Side-chain swaps in a minibinder against ribosomal protein eL30

A phenylalanine set between two prolines in a loop marked this site on the target, large ribosomal subunit protein eL30 from Thermoprotei. Nearby, a target helix presented a second phenylalanine and two consecutive arginines. All structures and binding outcomes described here were computed, not measured.

Target sequence: MSAVSTVEDLIREIVRSGKVVIGFRRSVKNAKIGKVKALIVAQKIPGEMLSEILYIAKIGDLPVIMFRGGSIDLGTLIGKPFPVSTIGVLDTGNVSIDKIREFASSQKG

Starting binder sequence: DEELSEEDREEADELAFEALMLYREDREDALEIIEKTLRRAKERGQGDFFRRAMRLIKKEDEEFYREILEFLDEEDREFFEEIMR

Predicted structure:
């Protein structure tokens, strides 16, 4: 079993071992063409963006990981010096999609 | 010639877009986020990245751009103007 026990650790491992696109429009574009396995969203992003993400996730049956920090904190978490509101996961790397869905379902664990 | 990779250009464009969207909902939060991003760009030598994002913001919303300049302290504004040159 992976040592992933928090949302932060989950996100770090996905970014370290997998493949992601960064940014709202890039995430949505890739999700619409079926390349996204999961979406990660920061707190307090613009409401129109959140609504679009949730709609696309519903249509595509995609797990959505809600990061509990703001966009600055999410950027810092993944090693970017700029705010990140949305991450589109293209390849989950060492993290199974089932594990991601467990976190997304709000069981937190 | 910009030294930004294609990935960095796309990420800068996304930063600009997201900042513009945030500005419409929460002006002060958008200004603070830009201020912090500028300081981090200075620390990491990523002026070209920030410049691209600010060019797009200026093009799309000149009022937001002017408010950014007014919000920044003198030292940050000097750096901002230097990288936009």

The 85-residue helical binder met the target mainly through its first two helices. Each mutant was made from, and compared with, the working design, meaning the best one up to that point.

Mutant 1. Predicted engagement of the target by the Arg40 to Lys variant persisted essentially unchanged. In the binder's second helix, arginine had hydrogen-bonded to target Thr76 and rested on Pro81, whereas lysine only grazed them. Those contacts appeared dispensable, and the swap was not kept.

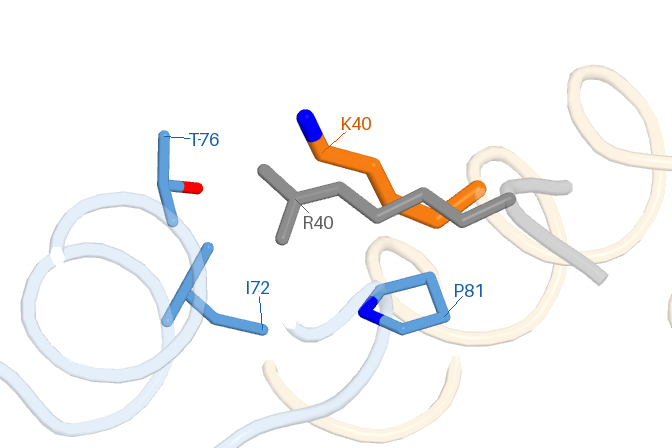
Arg40 to Lys near target Ile72, Thr76 and Pro81, with the old side chain gray, the new one orange and target residues blue. Throughout, dashed lines are the polar contacts of just the one model drawn; the discussion ignores those that don't recur across predictions.

Mutant 2. The Glu14 to Pro form was predicted to grip the target about as tightly. This first-helix glutamate had lain against target Gly23, Arg25 and Arg26, hydrogen-bonded to the backbone of Phe24 and Arg25, and formed a salt bridge with Arg25. Proline gave all that up and leaned on target Phe82, while binder Phe49 reached target Pro81. The new nonpolar contacts may have offset the loss, but Glu14 stayed.

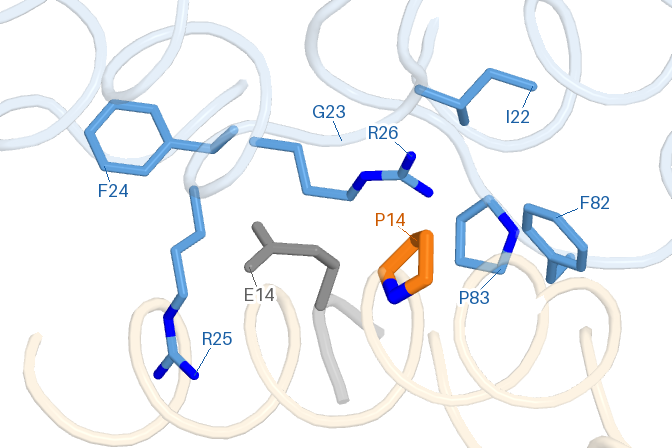
Glu14 to Pro, with target Ile22 through Arg26, Phe82 and Pro83.

Mutant 3. Under Glu14 to Phe, the modelled interface became far weaker. No reliable binding arrangement emerged, so new contacts could not be read. A bulky ring probably fitted poorly against the target backbone and could not replace the carboxylate's hydrogen bonds. The swap was dropped.

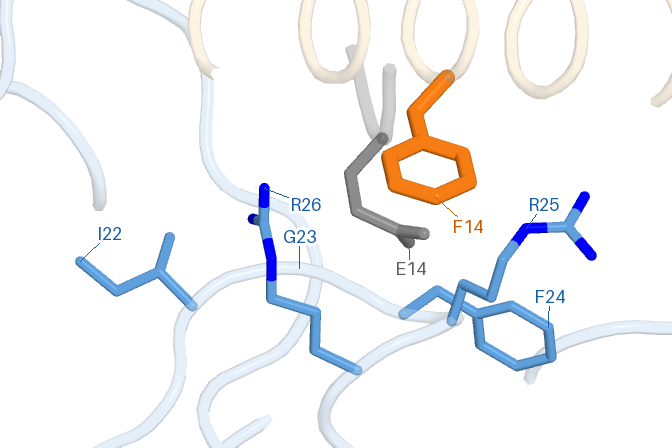
Glu14 to Phe, with target Ile22 through Arg26.

Mutant 4. Tried Arg44 to His; binding to the target rose, per model. Both side chains packed against target Pro81 from the binder's second helix, and binder Thr37 lost touch with target Phe82. A compact ring may suit a proline surface better than a long charged chain, though the contacts did not explain the gain. His44 entered the working design.

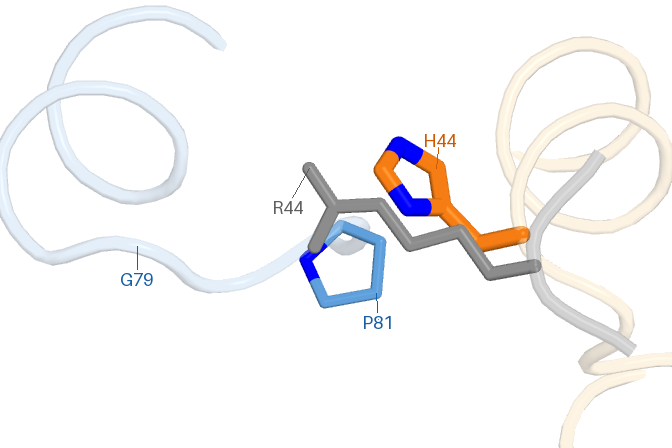
Arg44 to His, with target Gly79 and Pro81.

Mutant 5. With Glu18 to Gln and Glu25 to Arg together, predicted engagement waned sharply. No dependable placement of the binder was found. In the first helix, Glu18 had touched target Phe24 and Met49 and hydrogen-bonded to Ser85 and the Phe24 backbone. Glu25 had rested on target Pro46 and accepted a hydrogen bond from the Gly47 backbone, a role arginine's side chain cannot fill. Neither swap could be blamed alone, and both were discarded.

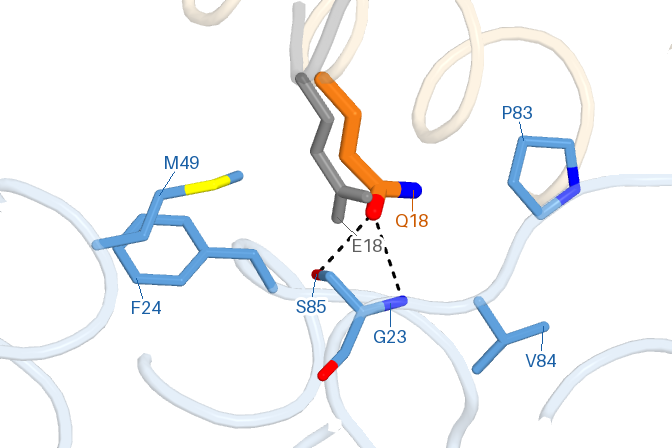
Glu18 to Gln, one of the two swaps, with target Gly23, Phe24, Met49 and Pro83 through Ser85.

Mutant 6. The Leu15 to Val form gripped the target far more tightly in the prediction. Leucine, in the first helix, had touched only target Pro83; valine touched both Phe82 and Pro83. Binder Glu18 also gained a hydrogen bond to the backbone of target Ser85. The shorter branched side chain plausibly let the helix settle more snugly against the loop. Val15 joined His44 in the working design.

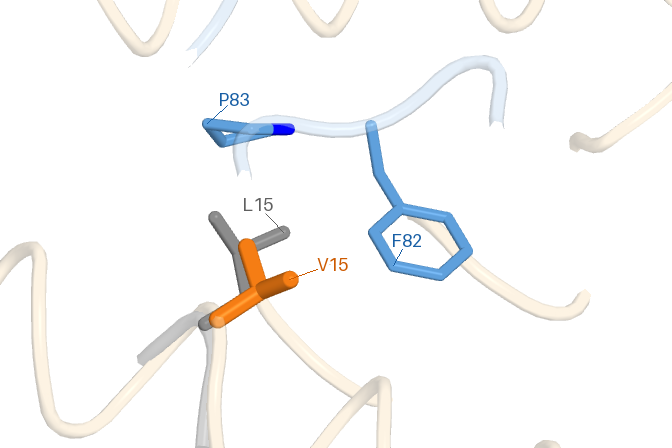
Leu15 to Val, with target Phe82 and Pro83.

Mutant 7. Under Phe17 to Tyr, the computed interface became neither appreciably stronger nor weaker. Either ring lay against target Phe24 and Arg25 from the first helix, and the added hydroxyl found no partner on the target. Phe17 was retained.

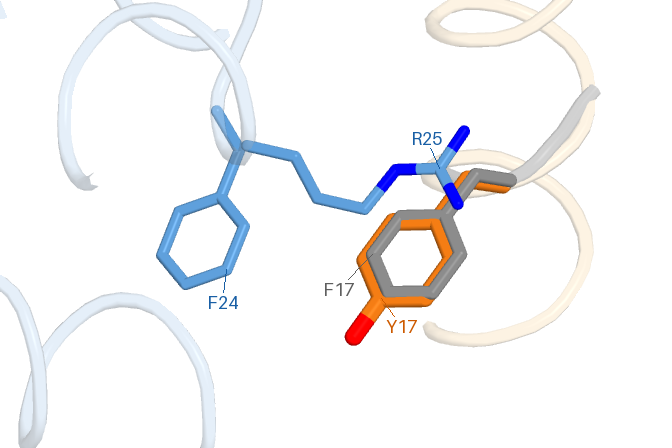
Phe17 to Tyr, with target Phe24 and Arg25.

Mutant 8. Tried Glu10 to Leu; binding held roughly steady, per model. Leucine preserved this first-helix position's packing against target Arg26 but gave up the salt bridge. The charge seemed expendable, perhaps because binder Glu7 and Glu11 paired with the same arginine. The swap was not adopted.

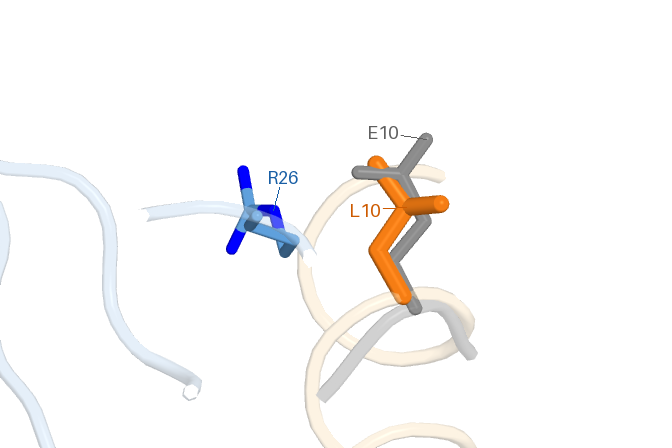
Glu10 to Leu, with target Arg26.

Mutant 9. Predicted engagement by the Glu14 to Gly variant waned. Glycine made no lasting target contact, and hydrogen bonds from binder Asp13 to target Arg25 and from binder Glu18 to the target Ser85 backbone also disappeared. Unlike proline, glycine offered no packing in exchange, and it may have loosened the helix. Glu14 stayed.

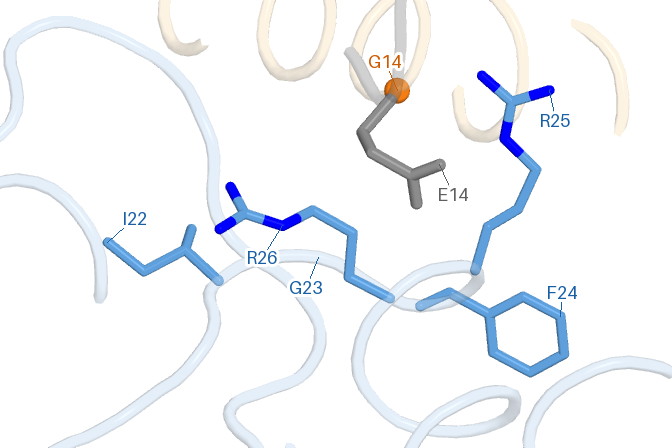
Glu14 to Gly, with target Ile22 through Arg26.

Mutant 10. The Phe17 to Gln form was expected to grip the target less tightly. Glutamine merely brushed target Arg25 and no longer met Phe24. Binder Glu14 gained a hydrogen bond to the target Arg26 backbone but lost its salt bridge with Arg25. Since tyrosine had been tolerated, a broad aromatic face seemed to be what mattered. The swap was set aside.

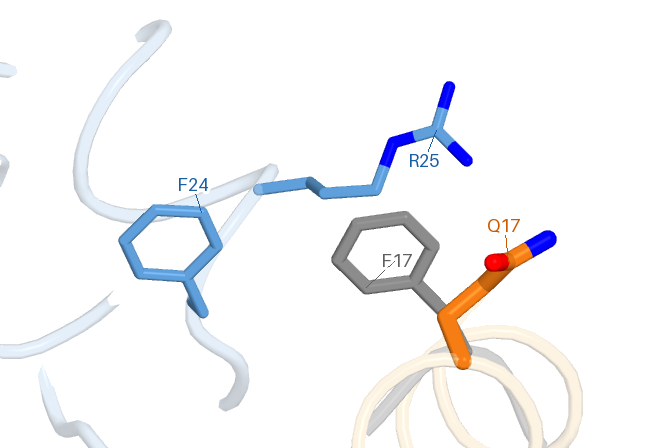
Phe17 to Gln, with target Phe24 and Arg25.

Mutant 11. Under Glu14 to Asp, the predicted interface became weaker. Aspartate still touched target Gly23 and formed the salt bridge with Arg25, but lost the backbone hydrogen bonds and the contact with Arg26. Charge alone was apparently insufficient when the side chain was one carbon shorter. Glu14 again stayed.

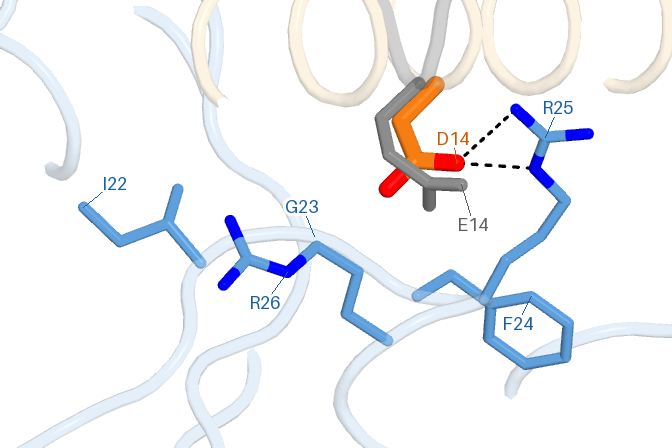
Glu14 to Asp, with target Ile22 through Arg26.

Mutant 12. Tried Glu7 to Arg; binding dropped, per model. Near the start of the first helix, glutamate had paired with target Arg26, while arginine found no stable contact. Binder Glu11 and Glu14 also lost their respective salt bridge and packing with Arg26. Repulsion between like charges may have displaced that target side chain. The swap was rejected.

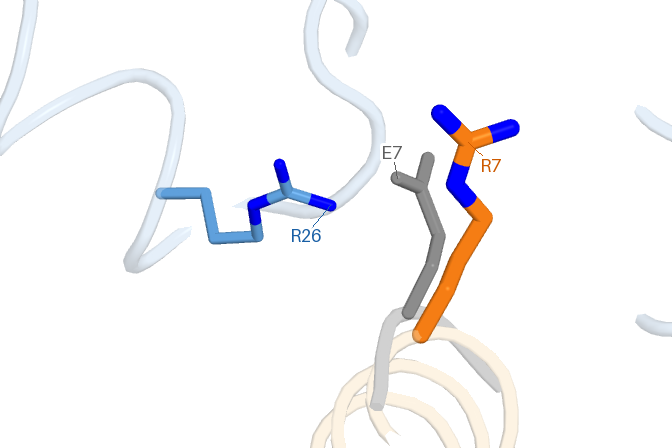
Glu7 to Arg, with target Arg26.

Mutant 13. Modelled engagement by the Glu18 to Ser variant remained about the same. Serine gave up the hydrogen bonds to target Phe24 and Ser85 and only skimmed Pro46, Met49 and Ser85. Binder Phe17 reached target Met49, and binder Glu14 bonded to the target Arg26 backbone, possibly compensating. The working design was unchanged.

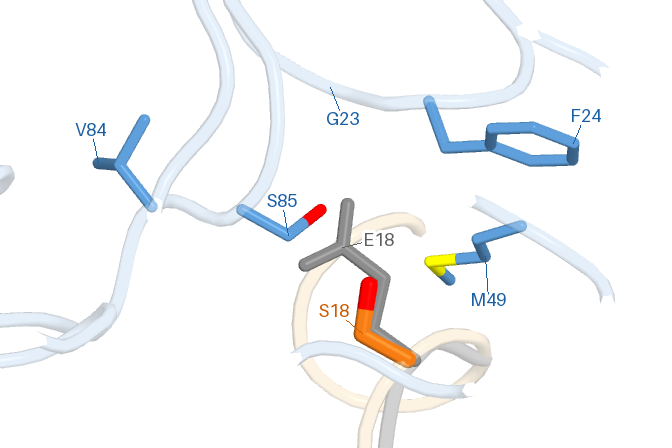
Glu18 to Ser, with target Gly23, Phe24, Met49, Val84 and Ser85.

Mutant 14. The Glu11 to Asp form was computed to hold the target about as tightly. The shorter acid in the first helix kept both the salt bridge to target Arg26 and the packing on Phe82. Binder Glu7 lost its own bridge to Arg26 without evident cost. Length seemed less critical here than at position 14, and Glu11 was retained.

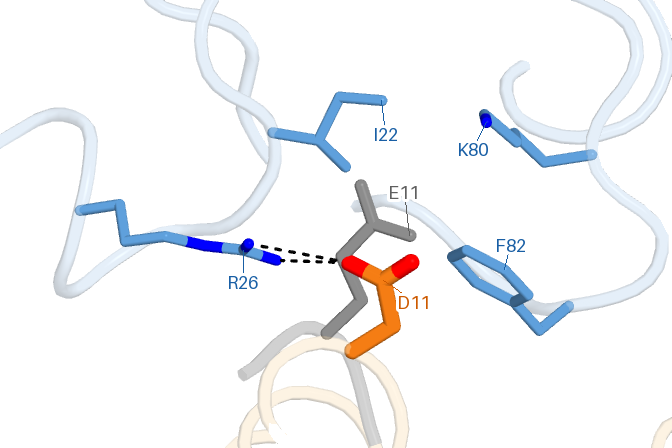
Glu11 to Asp, with target Ile22, Arg26, Lys80 and Phe82.

Mutant 15. Under Glu18 to Ala, the predicted interface grew neither notably stronger nor weaker. Like serine, alanine made only glancing contact with target Pro46, Met49 and Ser85, and binder Glu14 again reached the target Arg26 backbone. Glutamate's hydrogen bonds here may have barely repaid the cost of shedding water from its charge. The swap was not kept.

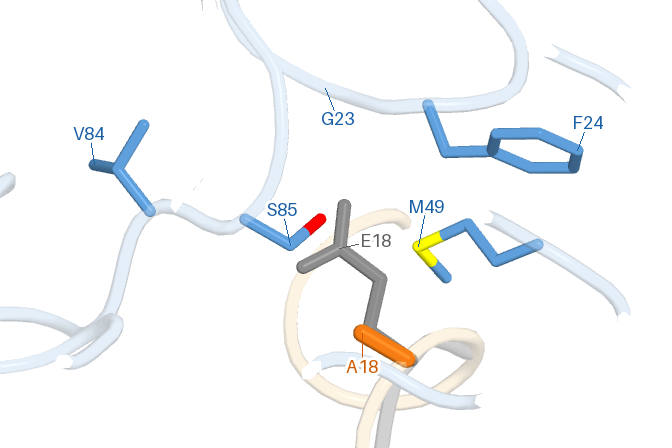
Glu18 to Ala, with target Gly23, Phe24, Met49, Val84 and Ser85.

Mutant 16. Tried Glu18 to Leu with Leu22 to Met; binding rose, per model. Leu18 traded hydrogen bonds for packing against target Pro46, Met49, Pro83 and Ser85. Met22, a helical turn later, rested on Pro46 as leucine had. Binder Glu14 gained the backbone bond to target Arg26, while salt bridges from binder Glu7 and Glu14 lapsed. Filling a largely nonpolar hollow was a plausible explanation, but neither swap was tested alone. Both were kept.

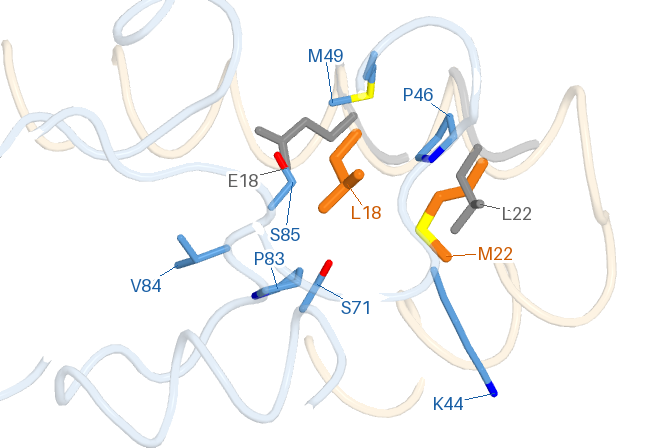
Glu18 to Leu and Leu22 to Met, with target Lys44, Pro46, Met49, Ser71 and Pro83 through Ser85.

Mutant 16 was the best design overall. It carried Val15, Leu18, Met22 and His44, had a confidently modelled interface, and was predicted to bind far better than the starting binder.

Final binder sequence: DEELSEEDREEADEVAFLALMMYREDREDALEIIEKTLRRAKEHGQGDFFRRAMRLIKKEDEEFYREILEFLDEEDREFFEEIMR

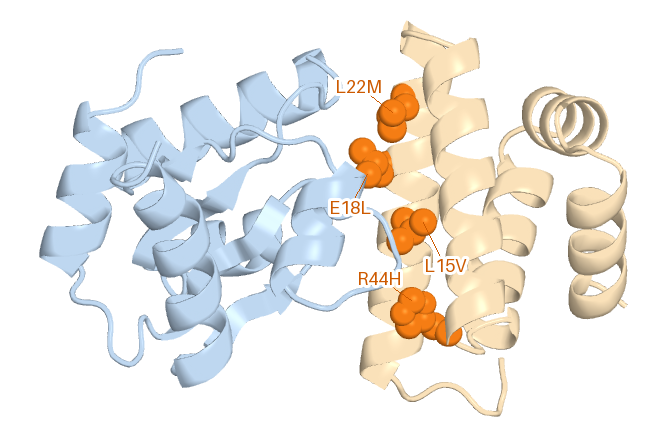
The final complex, with the target pale blue, the binder pale orange and the side chains that differ from the start as orange spheres.

The predictions favored compact side chains against the target's Pro81, Phe82 and Pro83 loop: valine at binder position 15, the largest gain, and histidine at 44. They also favored Leu18 and Met22, as a pair, on the nonpolar surface around target Pro46 and Met49. Binder Met21 and Ile33 added packing, and binder Arg24 paired with target Glu48, though none of these three was varied.

Around target Phe24, Arg25 and Arg26, the predictions favored an aromatic ring at binder position 17 and a glutamate at 14 long enough to reach the backbone, with proline the only tolerated substitute tried. The charge at 10, the acid's length at 11 and the arginine at 40 mattered little. The changes to avoid, by prediction, were Phe, Gly or Asp at 14, Gln at 17, Arg at 7, and Gln18 combined with Arg25 in the binder.